# Nanobody mutations against an Arthrobacter DUF6504 family protein

The target was a DUF6504 family protein from Arthrobacter.

Target sequence: MLDVDERVVVRTTPDGRPLGFEWRDRQYRSTETPLRFYTRRPWWAEQSRIQKGIGPQVLETETWRITASGRGRSAERVFELVRDDADWVLARILG

Starting nanobody, numbered sequentially along the chain: QVQLVETGGGLVQPGGSLRLSCAASGFTISNYSMGWARQVPGKGLEWVSKIWLDGYTVYQDSVKGRFTISRDNAKSTVYLQMNSLKPEDTAVYYCAKRWYTGGELRELWGQGTQVTVSS

A model of the two together, with the target as the first chain:
């Protein structure tokens, strides 16, 4: 497992499912159906937060686990992509 | 030791401009994503703008074309230039340091600066 935490550009279906992404000038293509899951956190429970306003909110982080390979016949690896509004973060490489 | 201090808020008439500054200390701002959020009375906290580590900028639709985020790494300062201000922009504006750790977003906020847009 390797933490990356870098902004990446992701190609998606119209309904938001990732098909591939570019990372460090390499193109990666999904080779299996990606899996989506959510992590739930109340925003007022974050340790770095200051007073944020009125009422509780539930913060959900959309995460995708993608099996993908790079161009040039590299081995498949498992990636986790995190959604940040309209942008994406490559969070980690699992395998 | 990490500190964010926002300045530049105040009272301005509709159509006016303000420039907010966020002085950062205790860390190197070029190593992090930075952003501005605002708390509109009665509505909670909403994002306004972000500048990613790689310099890519993002804006909420309601401020796009009117607000510009920038940073000066030598002065450890992030700016929000706000033009064509509307009463709906009235809020406390917060500067944020943003980073991911193992896919989890972390945010550190300043104390905020009040912006009031009223005739």
């Amino acid at each position: 497992m390797l933490d990356v935490d870098e902004r990446v550009v992701v190609r998606t279906t119209p309904d938001g499912r990732p098909l591939g992404f570019e990372w460090r000038d390499r193109q990666y293509r999904s080779t299996e159906t990606p899996l989506r899951f959510y992590t739930r956190r109340p925003w007022w429970a974050e340790q770095s937060r200051i007073q944020k306003g009125i009422g509780p909110q539930v913060l959900e982080t959309e995460t995708w686990r993608i099996t993908a390979s790079g161009r040039g016949r590299s081995a498949e690896r498992v990636f986790e992509l995190v959604r940040d509004d309209a942008d994406w973060v490559l969070a980690r490489i699992l395998g | 030791q990490v500190q964010l201090v926002e300045t530049g808020g105040g009272l301005v008439q509709p159509g006016g401009s303000l420039r907010l500054s966020c002085a950062a200390s205790g860390f190197t701002i070029s190593n992090y994503s930075m952003g501005w959020a605002r708390q509109v009375p009665g509505k909670g906290l909403e994002w306004v703008s972000k500048i990613w580590l790689d310099g890519y900028t993002v804006y909420q639709d309601s401020v796009k074309g009117r607000f510009t985020i920038s940073r000066d790494n030598a002065k450890s300062t992030v700016y929000l230039q706000m033009n064509s201000l509307k009463p709906e922009d009235t809020a406390v504006y917060y500067c944020a340091k943003r980073w991911y750790t193992g896919g989890e977003l972390r945010e550190l906020w300043g104390q905020g600066t009040q912006v009031t847009v009223s005739s």

All structures and all gains, losses and neutral outcomes described here were computed rather than measured.

## 1. Val58Ser

Val58, in the binder's CDR2, only grazed target Asp87. With serine in its place, the candidate ranked better than the starting design. Ser58 formed a hydrogen bond to Asp87, and binder Thr101 gained one to target Asp3, while binder Trp109 lost contact with target Ile50. A hydroxyl probably suited the neighboring carboxylate better than a nonpolar group did. The mutation was carried forward.

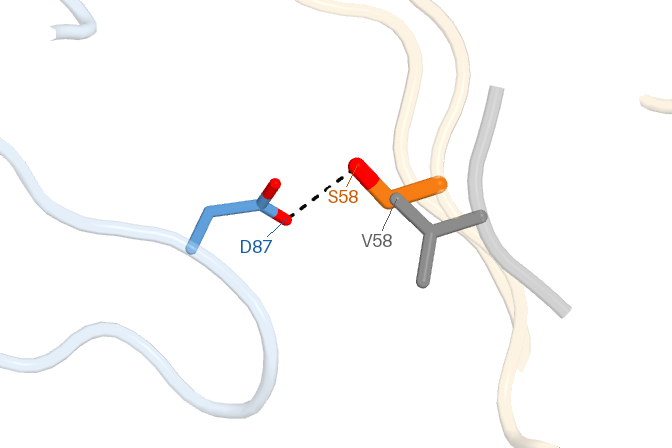
Val58Ser beside target Asp87, with the old side chain in gray, the new one in orange and the target residue in blue. In every panel, a dashed line is a polar contact in that particular model; the discussion ignores those that don't recur across predictions.

## 2. Tyr100Ile

Tyr100 in CDR3 lay against target Asp5, Val82, Asp84 and Val89, with a side-chain hydrogen bond to Asp84 and a backbone one to Asp5. Predicted affinity fell with isoleucine, so tyrosine stayed. Ile100 kept the backbone bond and touched target Asp5 and Ala91, but lost both valines and Asp84. It was probably too short to span this patch, and it had no hydroxyl to offer.

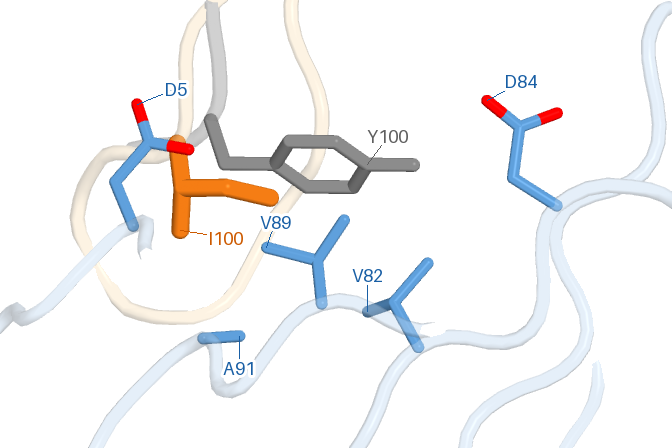
Tyr100Ile with target Asp5, Val82, Asp84, Val89 and Ala91.

## 3. Glu107Ile

In the best design so far, Glu107 of CDR3 formed a salt bridge with target Arg41. Isoleucine was predicted to be advantageous and was retained. Ile107 only brushed target Trp43, Glu46 and Leu59, but binder Trp47 now met target Trp43, binder Leu105 met target Leu59, and binder Gln39 bonded to the backbone of target Gln51. Removing a charge near acidic Glu46 may have let the surrounding nonpolar surfaces settle together.

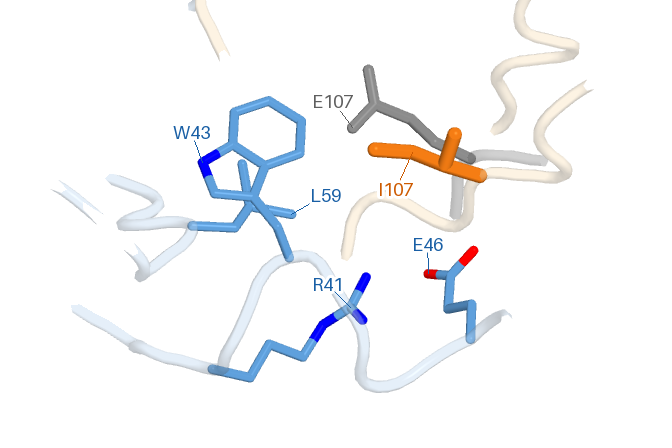
Glu107Ile with target Arg41, Trp43, Glu46 and Leu59.

## 4. Leu105Asp

Leu105 in CDR3 rested on target Leu59, and its backbone hydrogen-bonded to target Arg41. The aspartate candidate ranked far worse and was dropped. No reliable binding arrangement emerged, so its contacts were unknown. One plausible cause was the cost of stripping water from a carboxylate at a nonpolar contact.

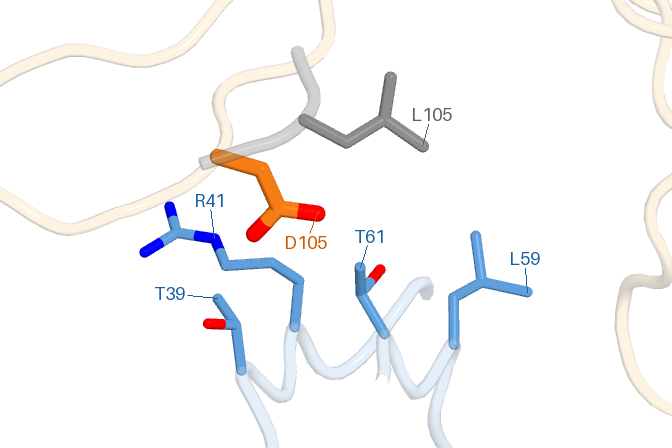
Leu105Asp with target Thr39, Arg41, Leu59 and Thr61.

## 5. Thr101Ser

Thr101 in CDR3 made a hydrogen bond to target Asp3. Serine left predicted affinity about the same, and threonine stayed. Ser101 made the same bond, suggesting that threonine's methyl group contributed little.

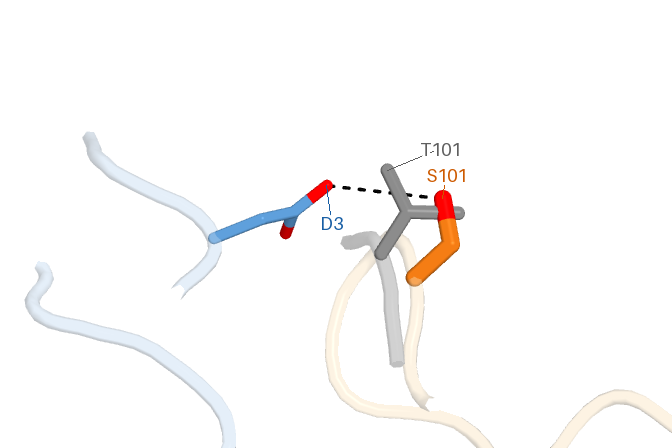
Thr101Ser beside target Asp3.

## 6. Ile107Val

Binder Ile107 was in light contact with target Trp43, Glu46 and Leu59. Shortening it to valine was predicted to be tolerated, with no gain, so isoleucine remained. Val107 had no consistent partner, and binder Trp47, Leu105 and Trp109 lost packing against target Trp43 or Leu59. The earlier gain at this position therefore probably owed more to removing glutamate than to those particular contacts.

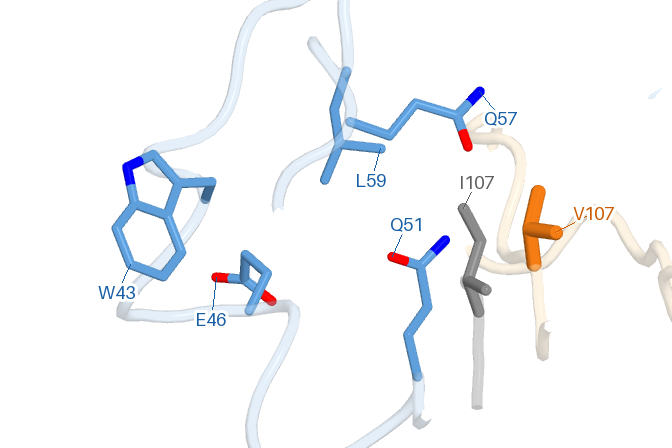
Ile107Val with target Trp43, Glu46, Gln51, Gln57 and Leu59.

## 7. Thr101Asp

This candidate placed aspartate at binder Thr101, the hydrogen-bond partner of target Asp3. The mutation was predicted to destabilize the complex and was not kept. Asp101 brought a negative charge close to Asp3, and repulsion likely outweighed a new hydrogen bond from the backbone of binder Gly102 to target Arg92.

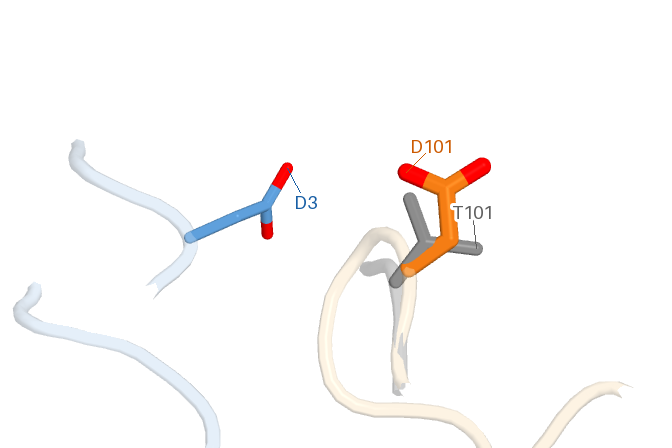
Thr101Asp beside target Asp3.

## 8. Tyr56Arg

Tyr56 in CDR2 lay against target Arg7. Predicted affinity fell sharply with arginine, and the candidate was set aside. Arg56 sat close to Arg7, so an aromatic contact had probably given way to repulsion between positive charges. Contacts gained by binder Gly102 and Ile107 did not compensate.

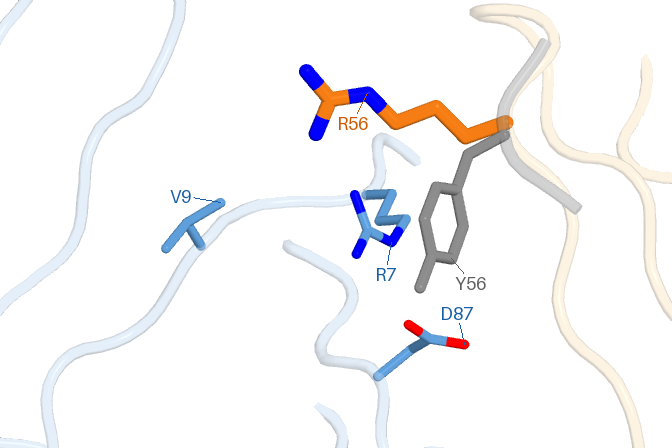
Tyr56Arg with target Arg7, Val9 and Asp87.

## 9. Tyr100Lys

Binder Tyr100 now covered target Asp5, Val82, Val89 and Ala91, and still hydrogen-bonded to Asp5 and Asp84. Lysine was predicted to be highly damaging and was rejected. The binder could not be placed on the target with confidence. Despite the nearby aspartates, a flexible charged chain was probably a poor substitute for a broad ring, consistent with the loss seen for isoleucine.

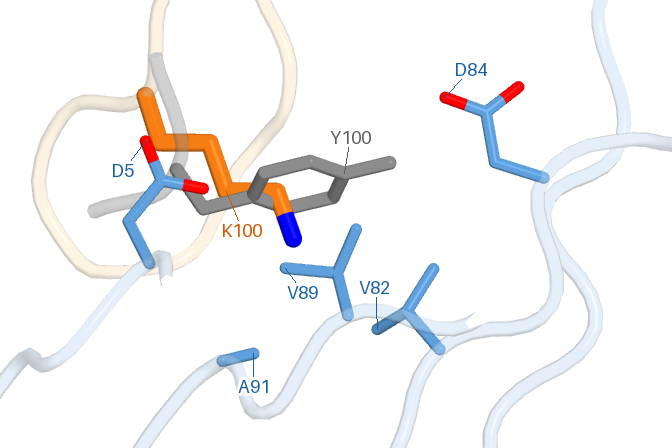
Tyr100Lys with target Asp5, Val82, Asp84, Val89 and Ala91.

## 10. Trp52His

Trp52 in CDR2 nestled among target Arg7, Asp84, Asp87 and Val89. The histidine candidate ranked far worse than the best design so far and was discarded. The binder shifted, and His52 hydrogen-bonded to target Asp85 and Asp87 while losing Arg7 and Val89. The salt bridges from binder Lys50 to target Asp85 and from binder Asp54 to target Arg7 also broke. The large indole ring seemed to hold CDR2 in register in a way that the new hydrogen bonds could not.

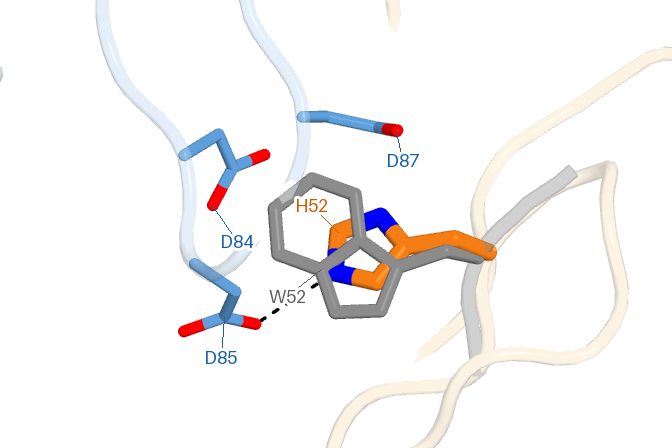
Trp52His with target Asp84, Asp85 and Asp87, the previous binder superimposed on the new pose.

## 11. Leu105Phe

Phenylalanine replaced binder Leu105, which touched target Leu59 and bonded through its backbone to target Arg41. This was predicted to destabilize the complex greatly, so leucine stayed. Phe105 made only glancing contact with target Arg41, Leu59 and Thr61, and binder Tyr100 lost its hold on target Asp84 and Val89. Together with the aspartate result, this suggested that the site needed leucine's shape as well as its nonpolar character.

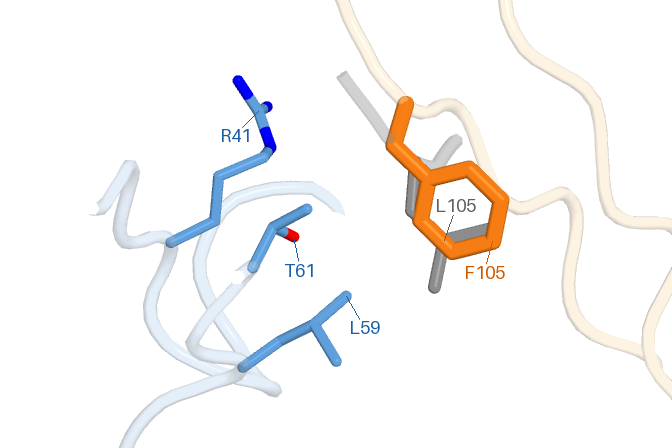
Leu105Phe with target Arg41, Leu59 and Thr61.

## 12. Leu53Tyr

Leu53 in CDR2 scarcely reached target Asp5. With tyrosine the candidate ranked about the same, and it was not carried forward. Tyr53 lay against target Glu6 and Arg7 and hydrogen-bonded to the Arg7 backbone, while binder Ser58 lost its bond to target Asp87. The gains and the loss may have offset each other.

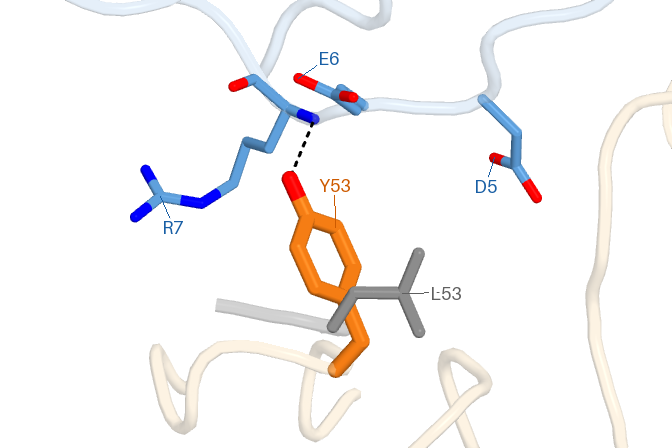
Leu53Tyr with target Asp5, Glu6 and Arg7.

## 13. Tyr56Phe

This mutation removed the hydroxyl from binder Tyr56, which rested on target Arg7. Predicted affinity was essentially unchanged, and tyrosine remained. Phe56 preserved the contact, implying that the ring was the useful part, perhaps through a cation–π interaction.

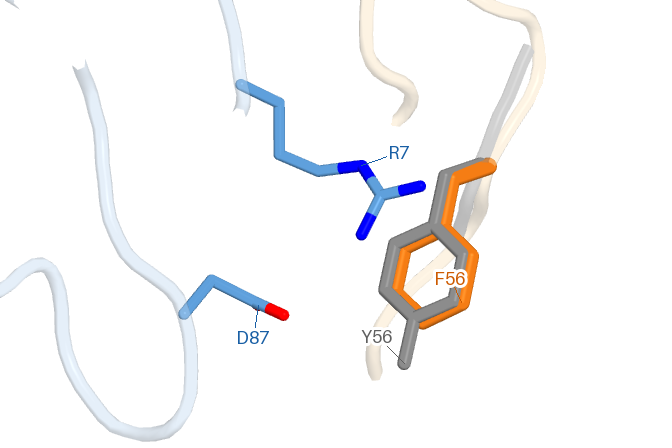
Tyr56Phe with target Arg7 and Asp87.

## 14. Glu104Thr

Glu104 in CDR3 made marginal contact with target Thr39 and Arg41. Predicted affinity rose with threonine, and the mutation was adopted. Thr104 fitted against both residues. Binder Tyr94, Arg106 and Ile107 gained contacts with target Trp44, Glu46 and Trp43, respectively, while framework contacts with target Ile50 and Gln51 were lost. The short, branched side chain probably let CDR3 sit more snugly on the target strand.

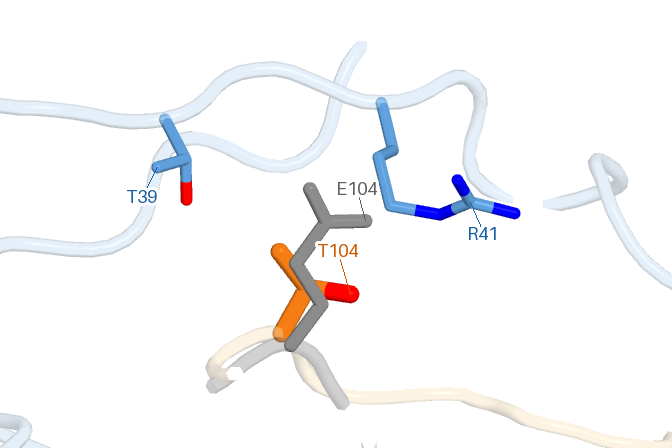
Glu104Thr with target Thr39 and Arg41.

## 15. Thr101Ser with Thr104 present

Serine again replaced binder Thr101, which still hydrogen-bonded to target Asp3. The mutation was predicted to be neutral and was not adopted. Ser101 kept the bond, again pointing to the hydroxyl as the useful group. Binder Ser58 lost its bond to target Asp87 and binder Tyr94 left target Trp44, at no evident cost.

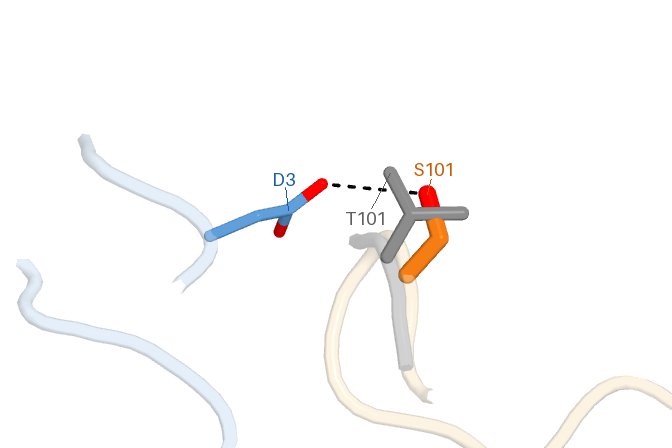
Thr101Ser and target Asp3.

## 16. Lys50Arg

Lys50 in CDR2 formed salt bridges with target Asp84 and Asp85. The arginine candidate ranked far worse, and lysine stayed. Arg50 kept both bridges, so its own contacts did not explain the drop. Its bulkier tip may have disturbed the wider interface: binder Tyr100 lost its hydrogen bond to target Asp84, binder Arg106 lost packing against target Glu46, and framework contacts rearranged.

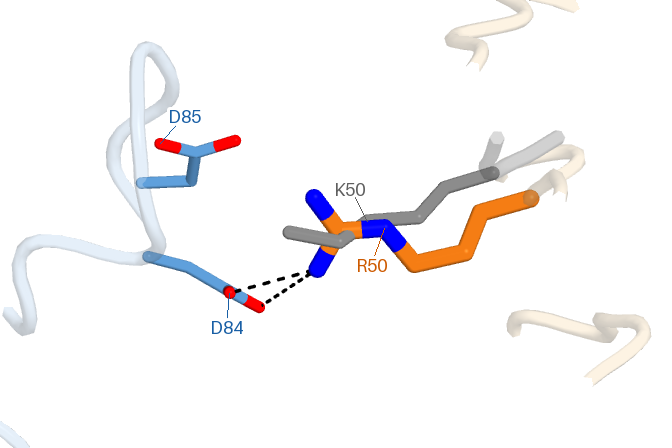
Lys50Arg with target Asp84 and Asp85.

## The best design and what the predictions favored

The best design overall combined Val58Ser, Glu104Thr and Glu107Ile. It ranked far better than the starting design, and its interface was predicted with confidence.

Final sequence: QVQLVETGGGLVQPGGSLRLSCAASGFTISNYSMGWARQVPGKGLEWVSKIWLDGYTSYQDSVKGRFTISRDNAKSTVYLQMNSLKPEDTAVYYCAKRWYTGGTLRILWGQGTQVTVSS

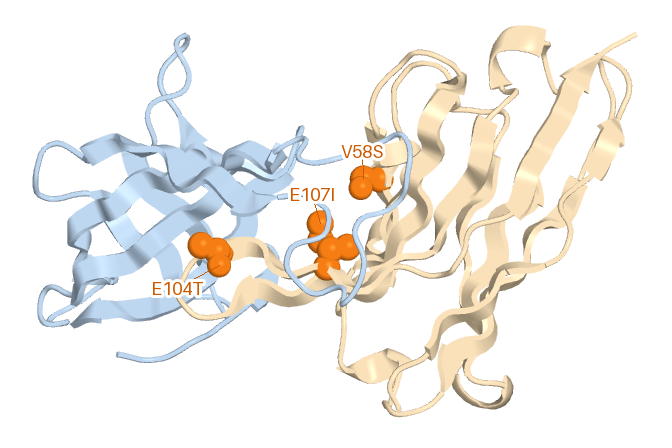
The final complex, with the target in pale blue, the binder in pale orange and the side chains that differ from the start as orange spheres.

The predictions favored an aromatic core on the binder: tryptophan at 52 and tyrosine at 100 over the target patch around Asp84 and Val89, with tyrosine or phenylalanine at 56 against target Arg7. Around this core they favored lysine at 50 facing target Asp84 and Asp85, and small hydroxyl side chains at 58 and 101 near target Asp87 and Asp3. Further along CDR3, they preferred threonine at 104, leucine at 105 against target Leu59, and isoleucine or valine at 107.

Binder Asp54 and Arg98 added salt bridges to target Arg7 and Asp84, and framework Leu45, Trp47, Tyr94 and Trp109 gathered around target Trp43 and Trp44. None of these binder positions was varied, so their importance remained untested.

The predictions argued against like charges opposite target Asp3 or Arg7, acidic residues at binder 104, 105 or 107, and giving up the large rings at 52 and 100. Even mutations that preserved charge or hydrophobicity, Lys50Arg and Leu105Phe, were predicted to be highly damaging, so shape appeared to matter at those positions as well.